Biochemist: The target is a LysR family tcuABC transcriptional regulator from Pseudomonadota, possibly just one domain of it.

Target sequence: MELRQLRYFVKIIEHGSLGRAALELEVGVSALSQQIAKLESELCTRLLNRSSMGGTPTSAGMAFLHHAQLSLR

Starting nanobody: QVQLVESGGGLVQPGGSLRLSCAASGFISDPDAMGWYRQAPGKQRELVARFIYLGSPKYADSVKGRFTISGDNAKNTVYLQMNSLKPEDTAVYYCNARLFPIRIGSEAEHYWGQGTQVTVSS

Structural biologist: The structures and effects we discuss are a model's predictions, plausible but unverified by measurement.

Biochemist: Numbering sequentially along each chain, the first step mutates the nanobody with D32E in CDR1, plus I52S and G55I in CDR2. What happens?

Structural biologist: Together they are predicted to impair binding severely. In the starting design, our first reference, I52 packs against target E26, while D32 grazes target R4, R7 and Y8, and G55 grazes E26 and V27. The variant has no reliable pose. Serine may offer too little packing surface, or isoleucine may crowd the place of a glycine.

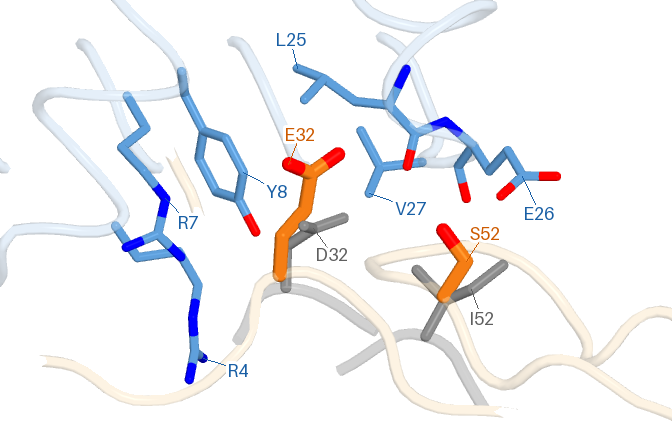
D32E and I52S are overlaid on the reference pose near target R4, R7, Y8 and E26, with old side chains gray, new ones orange and target residues blue. Here and below, any dashes link polar atoms that lie close in one sampled model; the text follows the consensus of the predictions, so the two can differ.

Biochemist: What about I52P, with P101G in CDR3?

Structural biologist: That pair scores below the reference. The nanobody docks differently, with P52 leaving target E26 and only brushing the target's G54 and G55. Binder position 101 loses its faint contact with target R7 and V10. Moving a proline's rigidity between loops could reshape either one.

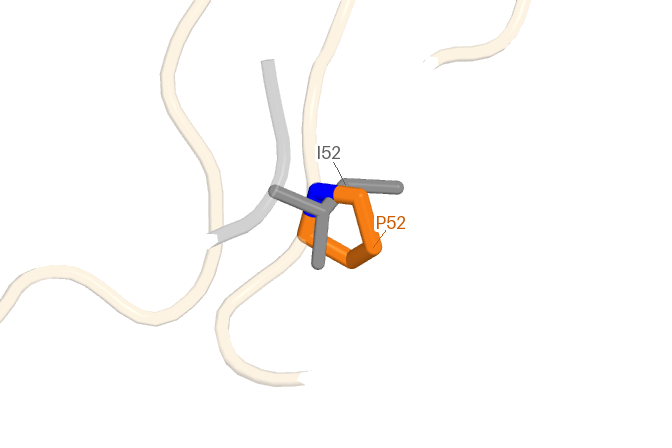
I52P is shown with the old binder laid onto the new pose, and no target residue close enough to draw.

Biochemist: And R50W with Y53H, both in CDR2?

Structural biologist: The combination is computed to be highly unfavorable. In the reference, R50 forms a salt bridge with target E26 and Y53 rests against target R4. The variant cannot be placed with confidence. Tryptophan has no charge to pair with glutamate, a plausible cause, though this step cannot separate the mutations.

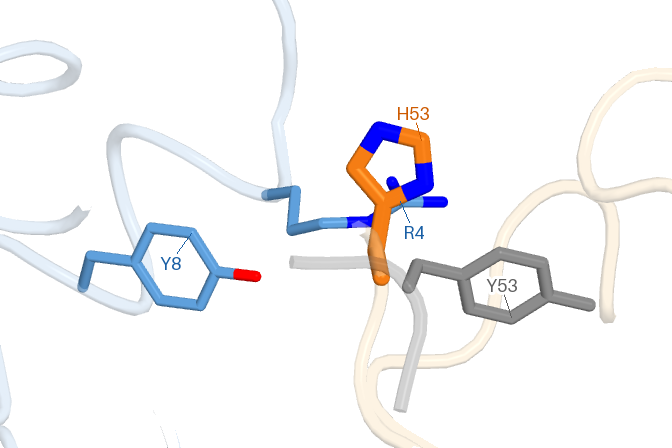
Y53H is overlaid on the reference pose beside target R4 and Y8.

Biochemist: How does D32V fare with F100V and I104L in CDR3?

Structural biologist: It is predicted to diminish binding sharply, and no dependable pose emerges. The reference's F100 packs against target K11, E24 and L25, and its I104 against E14 and L65. Valine has much less reach than phenylalanine, leucine branches differently from isoleucine, and D32V removes a charge near the target's arginines. Any of these might contribute.

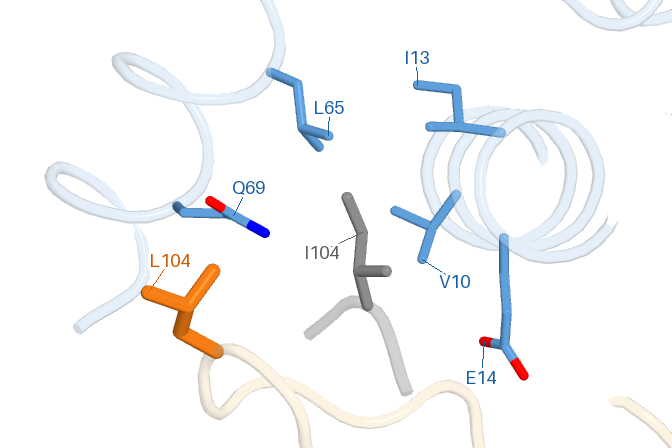
I104L is overlaid on the reference pose among target V10, I13, E14, L65 and Q69.

Biochemist: Suppose Y53H is paired with R103Q in CDR3.

Structural biologist: That is predicted to improve binding, and it becomes the reference. H53 still packs on target R4 and now hydrogen-bonds to it, as an uncharged imidazole can, while binder D30 gains contacts with the same arginine. Q103, like R103, only skims target V10 and Q69. The histidine offers the clearer explanation, though neither mutation is isolated. It also makes R50W the likelier culprit earlier.

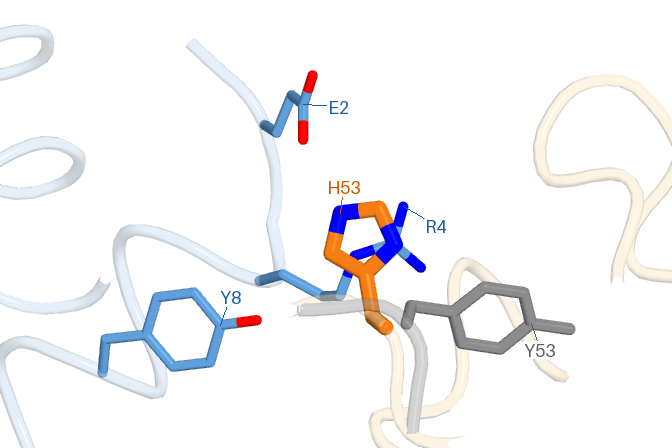
Y53H is shown with target E2, R4 and Y8.

Biochemist: From there, what do S29K in CDR1 and F100V do?

Structural biologist: They are predicted to be harmful. K29 keeps the backbone hydrogen bond to target R7. V100 packs on R7 and K11, but no longer reaches E24 and L25 as phenylalanine does. That lost coverage may outweigh a new salt bridge from binder D32 to target R7.

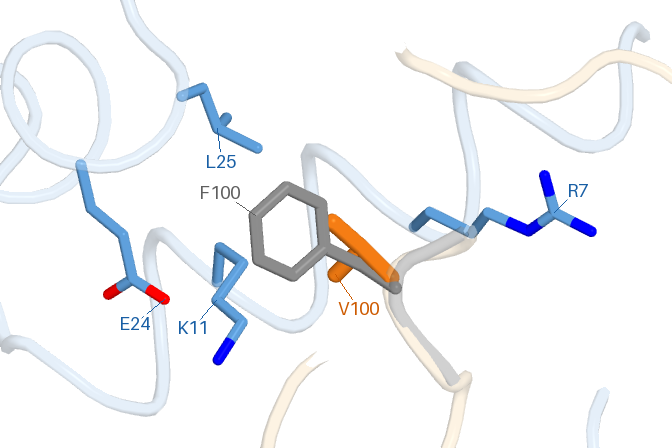
F100V is shown with target R7, K11, E24 and L25.

Biochemist: And F100Y together with P101G?

Structural biologist: This variant scores above the reference and replaces it. Tyrosine keeps the ring's contacts, adds packing on target R7, and hydrogen-bonds to the backbone of target E24, which phenylalanine's side chain cannot do. G101 remains marginal at the interface, but its flexibility may let CDR3 settle: binder Q103 now hydrogen-bonds to target Q69, and I104 reaches target I13. The credit belongs to the pair.

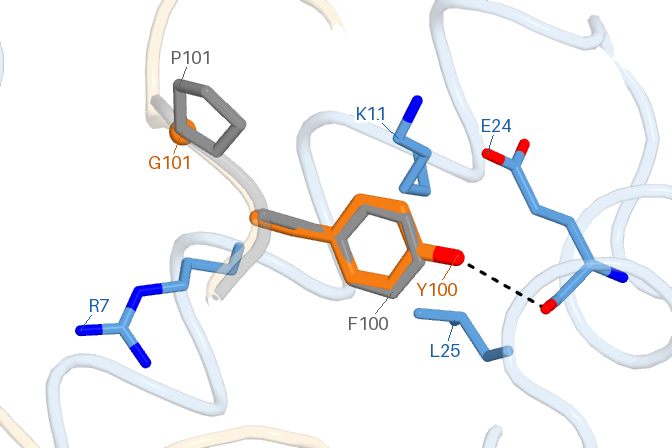
F100Y and P101G are shown with target R7, K11, E24 and L25.

Biochemist: What comes of R98K and E107R in CDR3?

Structural biologist: They are predicted to be harmless, with no gain, so the reference stays. R98 has a salt bridge to target E26 and a hydrogen bond to the backbone of L25, whereas K98 only grazes E26. Binder S29 and Y100 also lose backbone hydrogen bonds to target R7, and position 107 has no steady contact either way. The contacts don't explain why these losses cost so little.

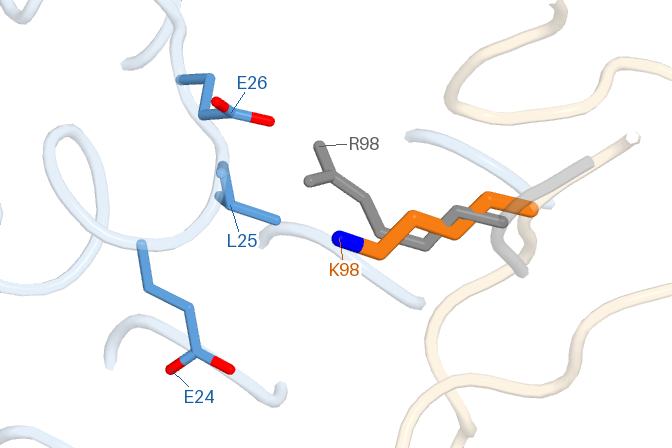
R98K is shown beside target E24, L25 and E26.

Biochemist: How about R50Y with I52P?

Structural biologist: The pair is computed to be strongly unfavorable, with no trustworthy pose. Both original residues pack against target E26, and R50 also pairs with its charge. Every variant altering either position has fared badly, so I infer that this CDR2 contact matters, although each carries other mutations.

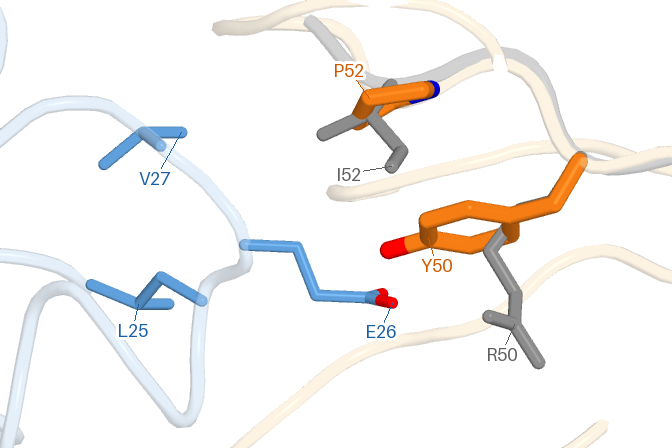
I52P and R50Y are overlaid on the reference pose near target L25, E26 and V27.

Biochemist: What if E107R accompanies L99Q in CDR3?

Structural biologist: Predicted binding is essentially unchanged, and neither is kept. Glutamine packs on target R7 just as leucine does, suggesting that this contact needn't be hydrophobic. R107 again finds no steady partner, and binder I104 slips away from target I13.

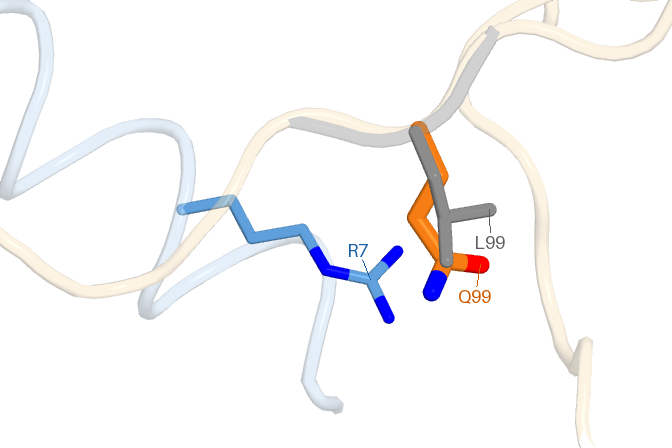
L99Q is shown against target R7.

Biochemist: And D32Q with I102D in CDR3?

Structural biologist: That scores far below the reference, and the model finds no convincing placement. I102 packs against target L6, Q69 and L72, with a backbone hydrogen bond to Q69. Burying aspartate's charge between leucines would probably be costly. D32Q also removes an acid near target R4 and R7, so the blame may be shared.

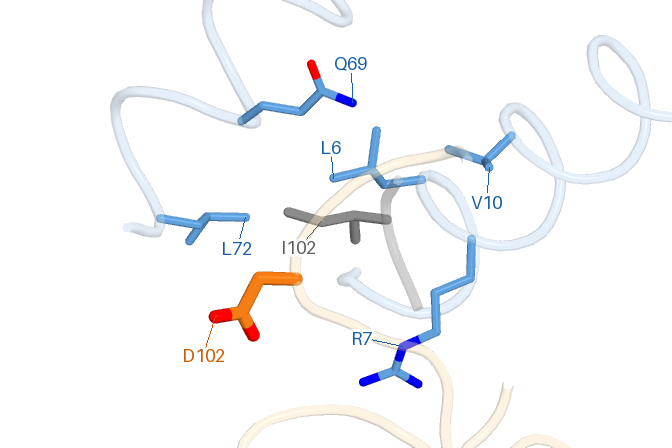
I102D is overlaid on the reference pose among target L6, R7, V10, Q69 and L72.

Biochemist: What happens with the reversion H53Y plus Y100H?

Structural biologist: They are predicted to diminish binding greatly. Y53 packs on target R4 without histidine's hydrogen bond. H100 still touches target K11 and L25, but gives up the packing on R7 and E24 and the bond to E24's backbone, perhaps because it is shorter than tyrosine. Binder Q103 also loses its bond to target Q69, and I104 its contact with I13.

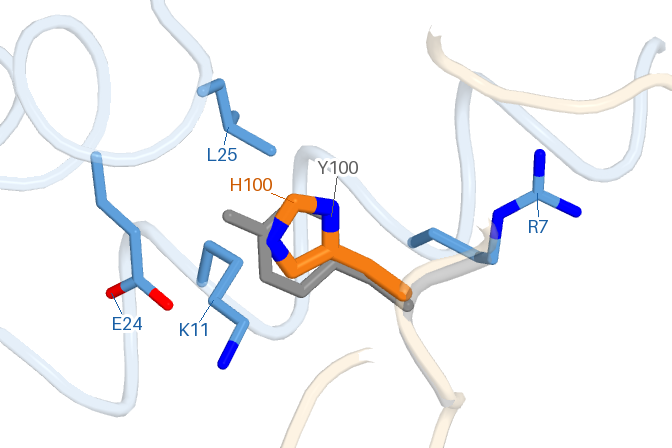
Y100H is shown with target R7, K11, E24 and L25.

Biochemist: Does I28S in CDR1, with E107R, make a difference?

Structural biologist: It is computed to be about neutral, so the reference stands. Neither position holds a steady contact before or after. Nearby, binder S29 gains packing on target L3 and swaps its backbone hydrogen bond to R7 for a side-chain one, while D30 loses packing on R4.

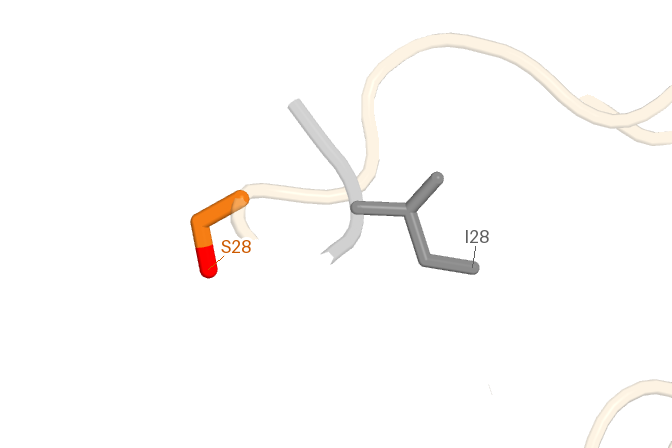
I28S is shown with no target residue close enough to draw.

Biochemist: How do D30E in CDR1, L54F in CDR2 and Y100L fare together?

Structural biologist: They are predicted to impair binding. F54 keeps leucine's contacts with target Y8 and Q35, spreads onto R4, V27 and A31, and forms a backbone hydrogen bond with G28. However, E30 retains the salt bridge to target R4 without the packing or backbone bond to it. L100 packs on target R7, Y8 and L25 but abandons K11 and E24. Those losses may outweigh the broader contact at 54.

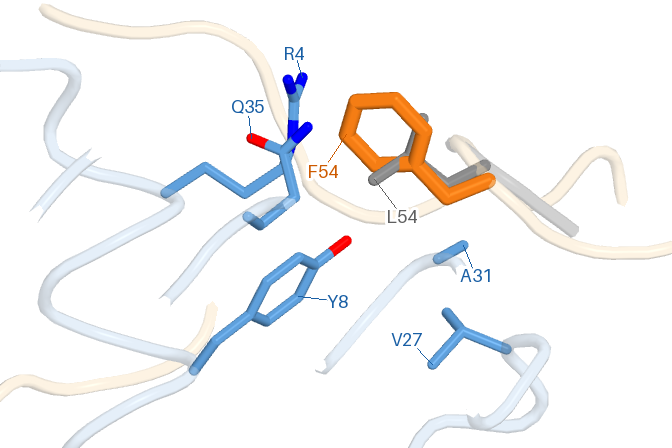
L54F is shown with target R4, Y8, V27, A31 and Q35.

Biochemist: And combining I28S, R98K and L99Q?

Structural biologist: The trio is predicted to boost binding and becomes the reference, although each was neutral alongside E107R. S28 has no steady contact, K98 gives up arginine's bonds to target L25 and E26, and Q99 still packs on R7. Binder D32 gains a salt bridge to target R4, and S29 packs on L3, while Y100 loses its backbone bond to R7. A subtle shift of the loops may help, but the contacts don't fully explain the gain.

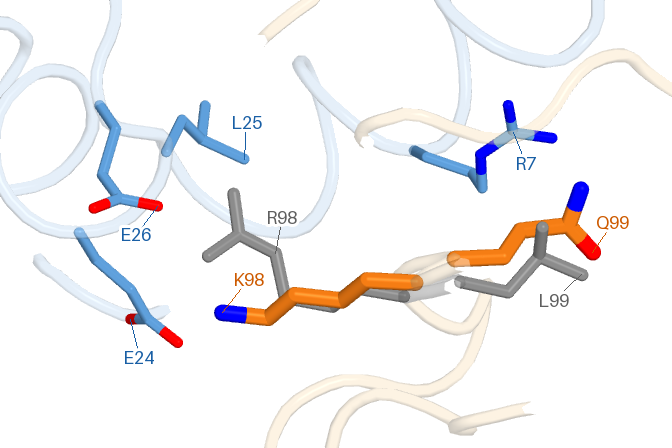
R98K and L99Q are shown with target R7, E24, L25 and E26.

Biochemist: What about Q99W and G105H in CDR3?

Structural biologist: They are predicted to be very harmful, leaving no well-defined pose. In the reference, Q99 lies against target R7, and the backbone of G105 hydrogen-bonds to target E14. Tryptophan may be too bulky, or histidine may disrupt a backbone shape that glycine allows.

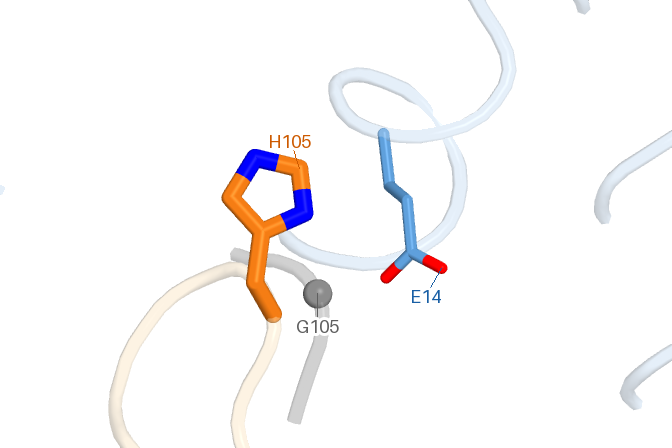
G105H is overlaid on the reference pose beside target E14.

Biochemist: Which design comes out best overall?

Structural biologist: The one carrying I28S, Y53H, R98K, L99Q, F100Y, P101G and R103Q. It scores far above the start, with a confidently predicted interface.

Its sequence is: QVQLVESGGGLVQPGGSLRLSCAASGFSSDPDAMGWYRQAPGKQRELVARFIHLGSPKYADSVKGRFTISGDNAKNTVYLQMNSLKPEDTAVYYCNAKQYGIQIGSEAEHYWGQGTQVTVSS

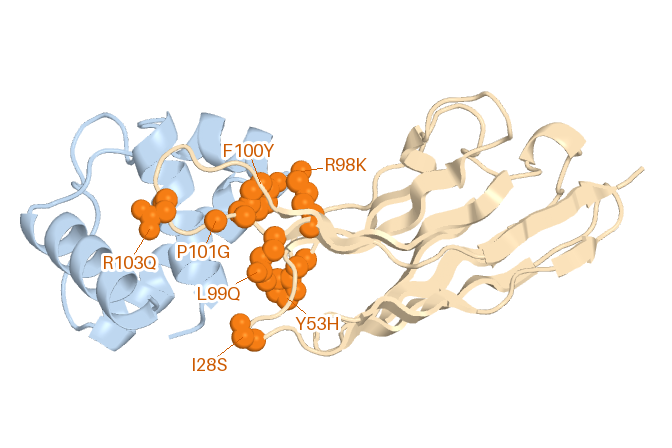
The whole final complex shows the target in pale blue and the binder in pale orange, with side chains that differ from the start as orange spheres.

Biochemist: So what does this target want from a binder?

Structural biologist: The predictions favor acidic and polar partners for target R4 and R7: aspartates at binder positions 30 and 32, serine at 29 and histidine at 53. Target E26 is best met by arginine at 50 and isoleucine at 52, with leucine at 54 covering target Y8 and Q35.

In CDR3, they favor tyrosine at 100, spanning target R7, K11, E24 and L25 and bonding to E24's backbone. Isoleucines at 102 and 104 supply hydrophobic packing near target L6, L72 and L65, and glutamine at 103 bonds to Q69. The backbones of binder G105 and S106 engage target E14 and K11. Positions 28, 98 and 107 appear more tolerant.

Since the mutations come in groups, the cautions are inferences: avoid replacing binder D32, R50 or I52, shrinking the side chain at 100, putting a charge at 102, or adding bulk at 99 and 105.